Researcher: A glutamate on a helix of our target, an antibiotic biosynthesis monooxygenase, faces a cluster of arginines on an 81-residue minibinder.

The target sequence is: MSSSSSIEAEAIDHADRSGEPVREAVVAGDARARTVVLTGKLRCADEEQAARVRTHLPRHIELSRAEPGCLSFEVTVTSDPLVWRVEETFVDEAAFAAHQERVAASLWGRQTQGIERSYEIR

The starting binder is: MREEEFREALRNPAKIREFLREEGLRGFMLAFQAAGQNYEGFTEAEARAVREASESLPPEQREALQRLARAALRRARELRQ

Predicted starting complex, target first:
Amino acid sequence: MSSSSSIEAEAIDHADRSGEPVREAVVAGDARARTVVLTGKLRCADEEQAARVRTHLPRHIELSRAEPGCLSFEVTVTSDPLVWRVEETFVDEAAFAAHQERVAASLWGRQTQGIERSYEIR
Amino acid sequence: MREEEFREALRNPAKIREFLREEGLRGFMLAFQAAGQNYEGFTEAEARAVREASESLPPEQREALQRLARAALRRARELRQ
Repeated sequence: MSSSSSIEAEAIDHADRSGEPVREAVVAGDARARTVVLTGKLRCADEEQAARVRTHLPRHIELSRAEPGCLSFEVTVTSDPLVWRVEETFVDEAAFAAHQERVAASLWGRQTQGIERSYEIR
Repeated sequence: MREEEFREALRNPAKIREFLREEGLRGFMLAFQAAGQNYEGFTEAEARAVREASESLPPEQREALQRLARAALRRARELRQ
């Protein structure tokens, strides 16, 4: 049903579904072995940094989920208003590199420069 | 500490290749992302070193590093404005 083309009614969790309505990820063992999973925390030092995250995160999520190789992209605030939980998955290493390339040229990348990231990749 | 070692490695393609042997491509990509966010981006010289180091890698790894090198170069030029 494409009658919900508007983002206003379903915007809360709709961004996850409308960005990629079905995650038909390859379940084969080889495909999972190539998948890149990035997890961790984005840790703002103060309210100035946190305000920049709040301002630019929605567009960053939208653009990231639109990347062909992005399988999932979750960045959500924790109980600490200065800290966001990050969980991102990409189909392979080339897809993650493409994501990094786009981010480096993005407003998000400029506006969140210097904010501490405590990430793991597997 | 690791960040300081990583930035020093970016001055020399041979050291970049050594990092890749020890930490793997995913370790490099994570360090690259962290350094770009914590050290105000990369210089053009660092970007060229990453591209040069990529030339001796298998095709998939080479393409990944070439993307990172382009990103670093683009950001270095943008920040000088």

How do they meet?

Modeller: All structures and outcomes here come from computation, with nothing measured by experiment. That glutamate is target Glu101, and binder helix 5 lies across it. Binder helix 3 runs from target Glu93 along the strand spanning Arg117 to Arg122. Each round edits the running best, initially the starting binder.

Researcher: What do A34Q and Q37N do in round 1?

Modeller: The pair comes out ahead in the prediction and becomes the running best. On helix 3, binder Ala34 has no lasting contact, whereas the longer, polar Gln34 hydrogen-bonds to the backbone of target Arg117. Binder Asn37 gives up glutamine's hydrogen bond to Arg117, but still rests against it and keeps the backbone bond with target Gly114. The new bond may outweigh the lost one, though neither edit is isolated.

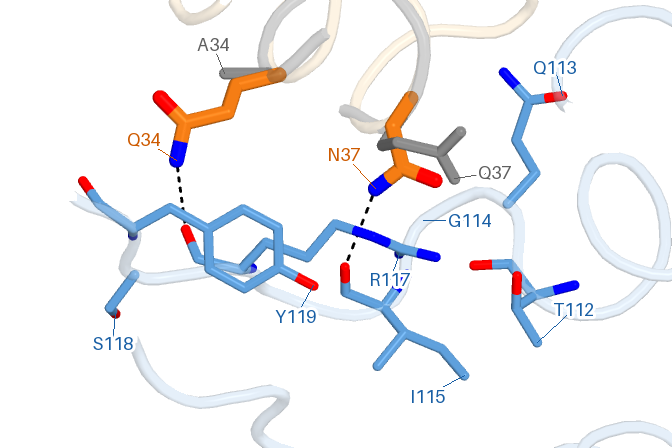
A34Q and Q37N near target Gly114, Arg117 and Tyr119, with old side chains gray, new ones orange and target residues blue. Each close-up shows one of several predicted models, with close polar atoms joined by dashes; the text counts only contacts that most of the models share.

Researcher: Round 2 combines L25R and A71H. How does it fare?

Modeller: It underperforms badly in silico. Binder Leu25 on helix 3 lies against target Glu93, and binder Ala71 on helix 5 against target Glu101. Those acids might seem good partners, yet the variant cannot be placed reliably. Crowding by either larger side chain is a possible cause.

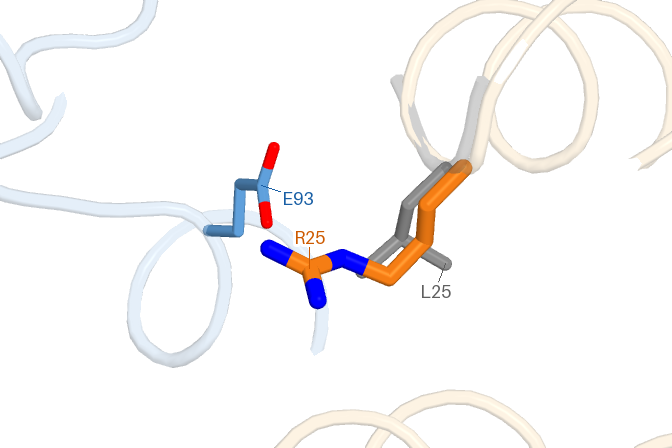
L25R beside target Glu93, with the variant laid onto the earlier pose.

Researcher: And R26Y in round 3?

Modeller: That is computed to be highly unfavorable. Binder Arg26, on helix 3, hydrogen-bonds to the backbone of target Arg34, Thr35 and Arg122 and forms a salt bridge with Glu93. Tyrosine lacks both the charge and the fan of hydrogen-bond donors, which may be why no dependable binding position emerges.

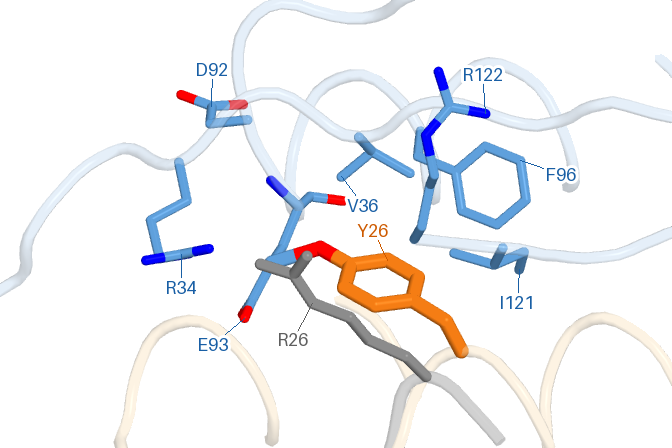
R26Y among target Arg34, Val36, Glu93, Ile121 and Arg122.

Researcher: What about R67D in round 4?

Modeller: It is predicted to destabilize the complex severely. Binder Arg67 stretches from helix 5 over target Ala97 and Ala98 to pair with Glu101. The variant's placement is uncertain, but a short aspartate would presumably cover less of that surface and repel the glutamate.

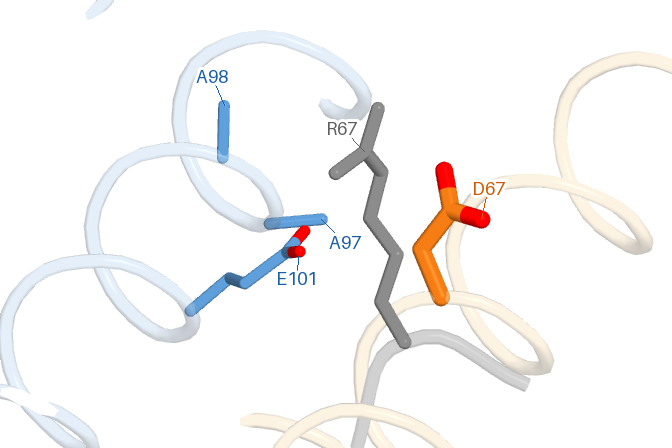
R67D with target Ala97, Ala98 and Glu101.

Researcher: Round 5 brings R26H and Q33H. What follows?

Modeller: The design falls far behind in the prediction, with no trustworthy docking. Binder Gln33 only grazes target Leu38, Phe96, Gln100 and Tyr119, so the loss of binder Arg26 is the natural suspect, histidine being shorter and mostly neutral. Still, the two edits cannot be separated here.

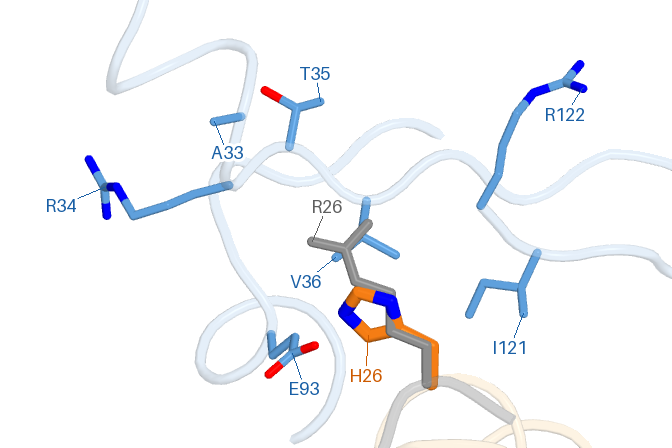
R26H overlaid on the earlier pose, near target Arg34, Thr35, Glu93 and Arg122.

Researcher: How do Q33Y and Q34L do in round 6?

Modeller: This variant is predicted to bind much more weakly, and its position on the target is unresolved. Leucine's side chain cannot make the hydrogen bond from binder Gln34 to the target Arg117 backbone, and tyrosine may be too bulky where binder Gln33 fits. Either could contribute.

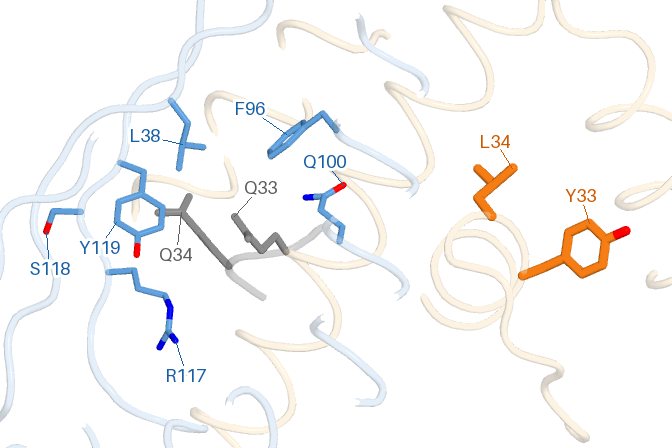
Q33Y and Q34L laid onto the earlier pose, with target Phe96, Gln100, Arg117 and Tyr119.

Researcher: Round 7 is R26K. What is the outcome?

Modeller: It underperforms by a wide margin in silico. Binder Lys26 still lies against target Val36, Glu93, Ile121 and Arg122 and bonds to the Thr35 backbone. However, the bonds to the target Arg34 and Arg122 backbone disappear, as does the Glu93 salt bridge. Positive charge alone seems insufficient: arginine's broad guanidinium group can reach several acceptors at once.

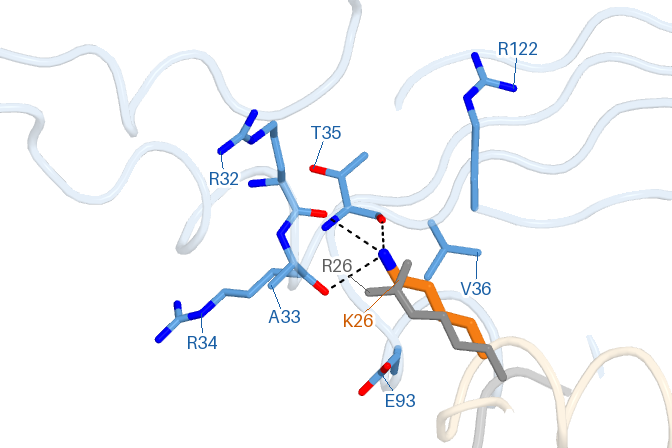
R26K near target Arg34, Thr35, Val36, Glu93 and Arg122.

Researcher: And L25V in round 8?

Modeller: It is computed to be favorable and is carried forward. Binder Leu25 rests on target Glu93, while the smaller valine hardly reaches it. Elsewhere, binder Arg74 regains a salt bridge with target Glu101 seen in the starting design. Less hydrocarbon beside a charged group may help, but the contacts give no firm explanation.

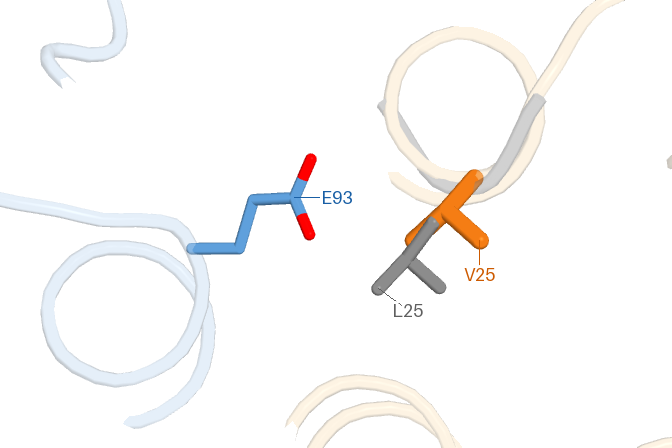
L25V next to target Glu93.

Researcher: What happens with Q34R and N38Q in round 9?

Modeller: Together they are predicted to destabilize the complex greatly. Binder Gln34 now only brushes target Arg117 and Tyr119, and arginine does the same. Binder position 38 has no persistent contact either way, and binder Arg75 even gains contact with target Arg110. These contacts do not account for the drop.

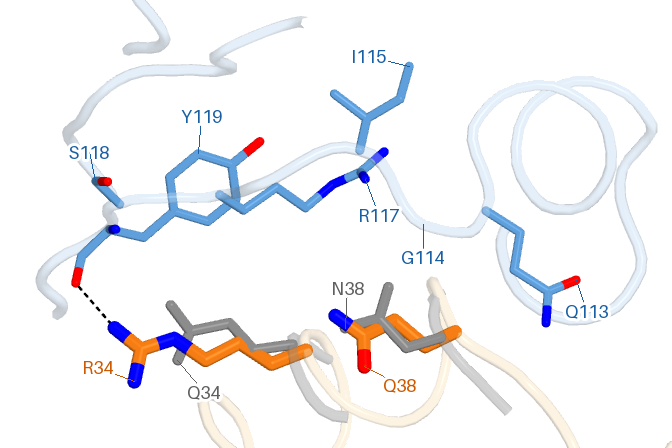
Q34R and N38Q near target Gly114, Arg117 and Tyr119.

Researcher: Round 10 pairs R74N with L79V. How does that compare?

Modeller: It outperforms the running best in silico and takes its place. On helix 5, binder Arg74 bridges to target Glu101 and binder Leu79 skims target Arg110, while neither replacement holds a contact. Meanwhile, binder Gln34 bonds to the target Tyr119 backbone, and binder Glu60 and Glu78 gain salt bridges with target Arg34 and Arg110, respectively. The benefit may come from this indirect settling, and neither edit can claim it alone.

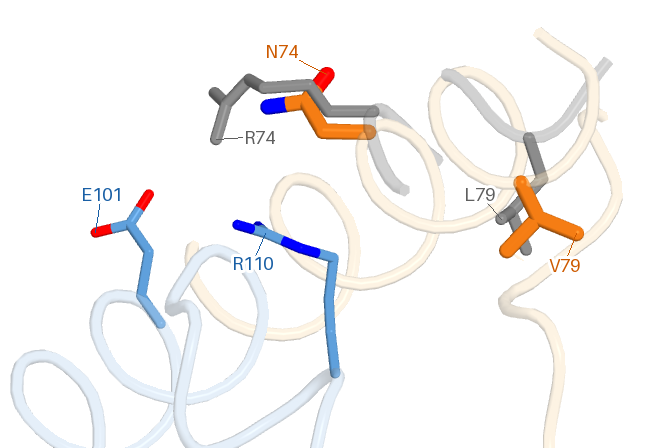
R74N and L79V with target Glu101 and Arg110.

Researcher: What of V25L and R67N in round 11?

Modeller: They come out far behind in the prediction. Binder Leu25 returns to lie on target Glu93. Binder Asn67 loses arginine's packing and salt bridge, scarcely reaching target Glu101, and binder Leu68 slips off target Ala97. Those losses plausibly matter, but the pair also undoes the favorable L25V edit, so both may share the cost.

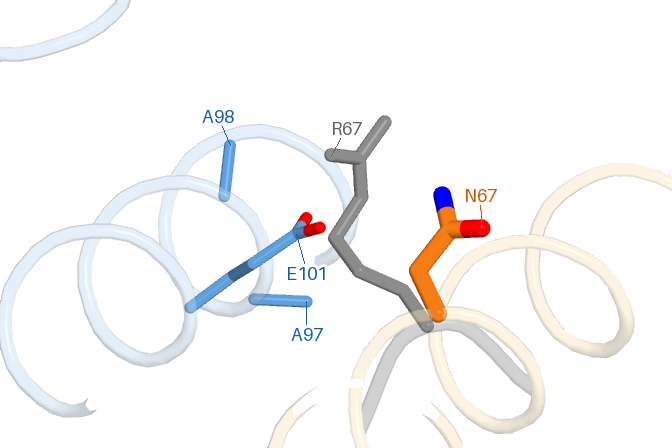
R67N beside target Ala97, Ala98 and Glu101.

Researcher: And N37A in round 12?

Modeller: It comes out about level in the prediction, so the running best keeps Asn37. That binder asparagine by now sits loosely by target Gln113, Gly114 and Arg117. Alanine makes a backbone-to-backbone hydrogen bond with Gly114 and leans on Arg117. Such a bond needs no polar side chain, which may explain the tolerance.

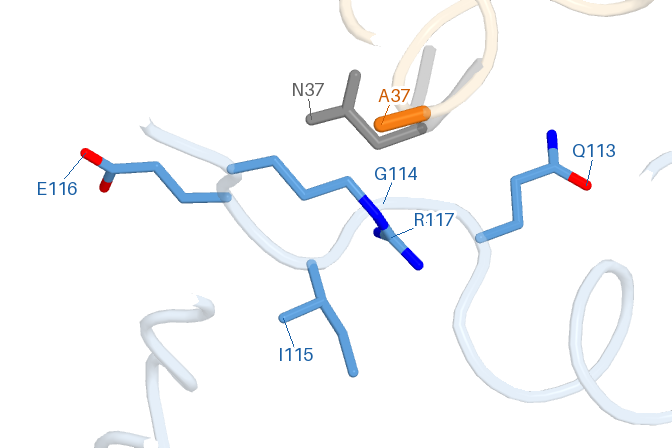
N37A near target Gln113, Gly114 and Arg117.

Researcher: Round 13 has E40D and E78D. What do they do?

Modeller: The variant is predicted to bind more weakly. In a binder loop, Asp40 turns glutamate's faint contact with target Gln113 into a hydrogen bond. On helix 5, binder Asp78 loses glutamate's salt bridge with target Arg110, probably because it is one carbon shorter. The trade appears unfavorable, though the separate effects are unknown.

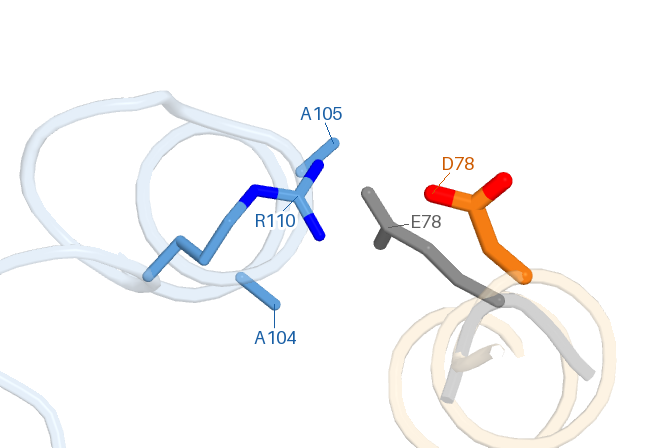
E78D with target Ala104, Ala105 and Arg110.

Researcher: How about L30V and F32L in round 14?

Modeller: These helix 3 edits are computed to be strongly unfavorable. Binder Leu30 lies along target Tyr119, Glu120 and Ile121, and valine exchanges the Glu120 contact for Phe96. Binder Phe32 covers target Gln100, which leucine fails to hold. Binder Gln33 and Gln61 pick up contacts with target Gln100 and Glu93, but the binder's Glu60 salt bridge goes. Hydrophobic size and shape seem to matter at one or both edited positions.

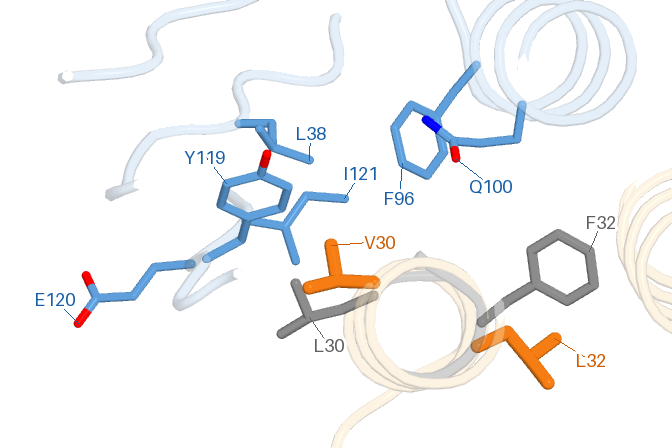
L30V and F32L among target Phe96, Gln100, Tyr119, Glu120 and Ile121.

Researcher: Round 15 is Q34N. Where does it land?

Modeller: It underperforms in silico. Like glutamine, binder Asn34 touches target Tyr119 and bonds to its backbone, yet the salt bridge between binder Glu60 and target Arg34 is lost. Perhaps the shorter side chain keeps its bond only by shifting the binder.

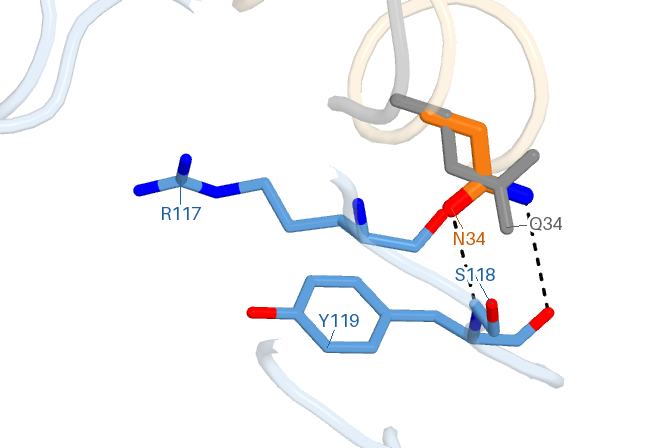
Q34N beside target Arg117, Ser118 and Tyr119.

Researcher: And M29R with F32Q in round 16?

Modeller: That pair is predicted to destabilize the complex sharply, leaving no credible arrangement. Binder Met29 normally nestles against target Glu93, Phe96 and Ala97, with its backbone bonded to target Gln100, which binder Phe32 also covers. Charged or polar replacements probably suit this packing poorly, although neither is tested alone.

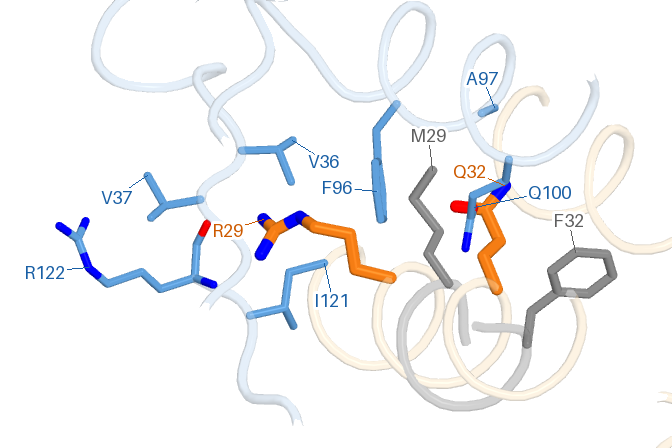
M29R and F32Q superimposed on the earlier pose, near target Phe96, Ala97 and Gln100.

Researcher: What does L68F do in round 17?

Modeller: The design is predicted to bind far more weakly. Binder Leu68, on helix 5, fits against target Ala97 and Gln100, while phenylalanine keeps only Gln100. Binder Arg75 gains contact with target Ala104, but binder Met29, Phe32 and Glu60 part from target Glu93, Gln100 and Arg34, respectively. The bigger ring seems to disturb the fit of both helices.

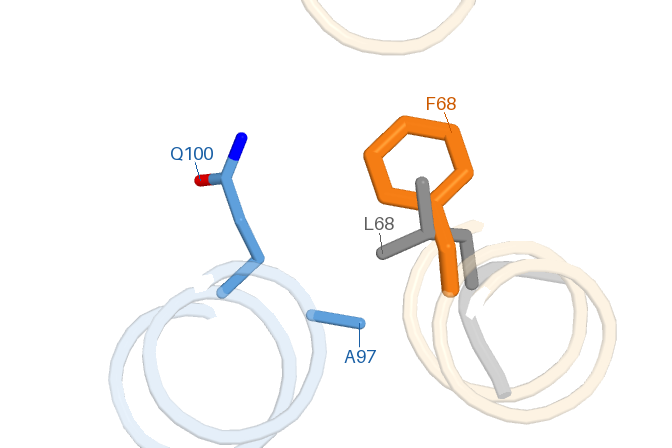
L68F with target Ala97 and Gln100.

Researcher: Round 18 combines M29Q and R67N. What is the result?

Modeller: It comes out far behind in the prediction. The binder sits differently, and neither new residue keeps hold of the target. Binder Met29's packing around target Phe96 is gone, as is binder Arg67's salt bridge with target Glu101. Either loss, or both, could drive the move.

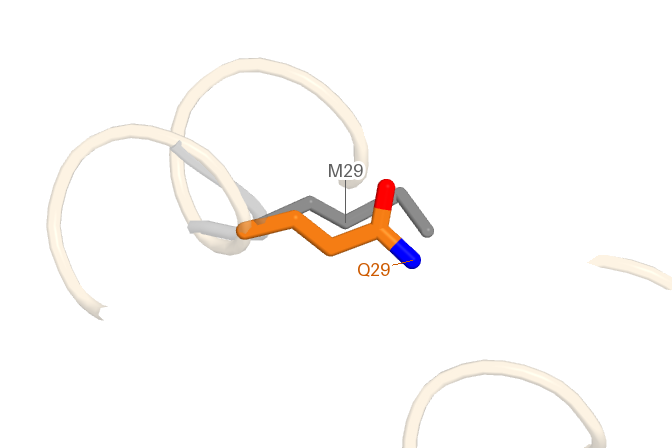
M29Q with the old binder laid onto the new pose and no target residue close enough to draw.

Researcher: Which design ranks best overall?

Modeller: The one from round 10, carrying L25V, A34Q, Q37N, R74N and L79V. It far outperforms the start in silico, and its interface is predicted with confidence.

Its sequence is: MREEEFREALRNPAKIREFLREEGVRGFMLAFQQAGNNYEGFTEAEARAVREASESLPPEQREALQRLARAALNRAREVRQ

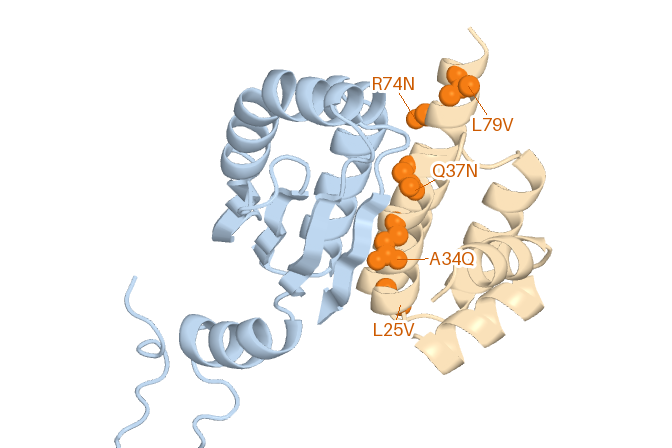
The whole final complex, with the target pale blue, the binder pale orange and side chains that differ from the start as orange spheres.

Researcher: So what does this target want from a binder?

Modeller: The predictions favor arginine at binder position 26, engaging the target backbone and Glu93, and at 67, reaching across to target Glu101. They favor a closely fitted hydrophobic group of binder Met29, Leu30, Phe32 and Leu68 against the target's helix and terminal strand, though only Leu68 is tested alone. Glutamine at binder position 34 suits the strand's backbone, and glutamate at 78 appears to have the right reach for target Arg110. Binder position 25 does better with valine than leucine, 37 accepts alanine, and 74 can do without its salt bridge, at least alongside L79V.

The predictions argue against an acid at binder position 67, an aromatic ring at 68 and polar replacements at 29 and 32 together. They also warn against treating similar side chains as interchangeable, since lysine at 26 and asparagine at 34 keep the general chemistry and still lose ground.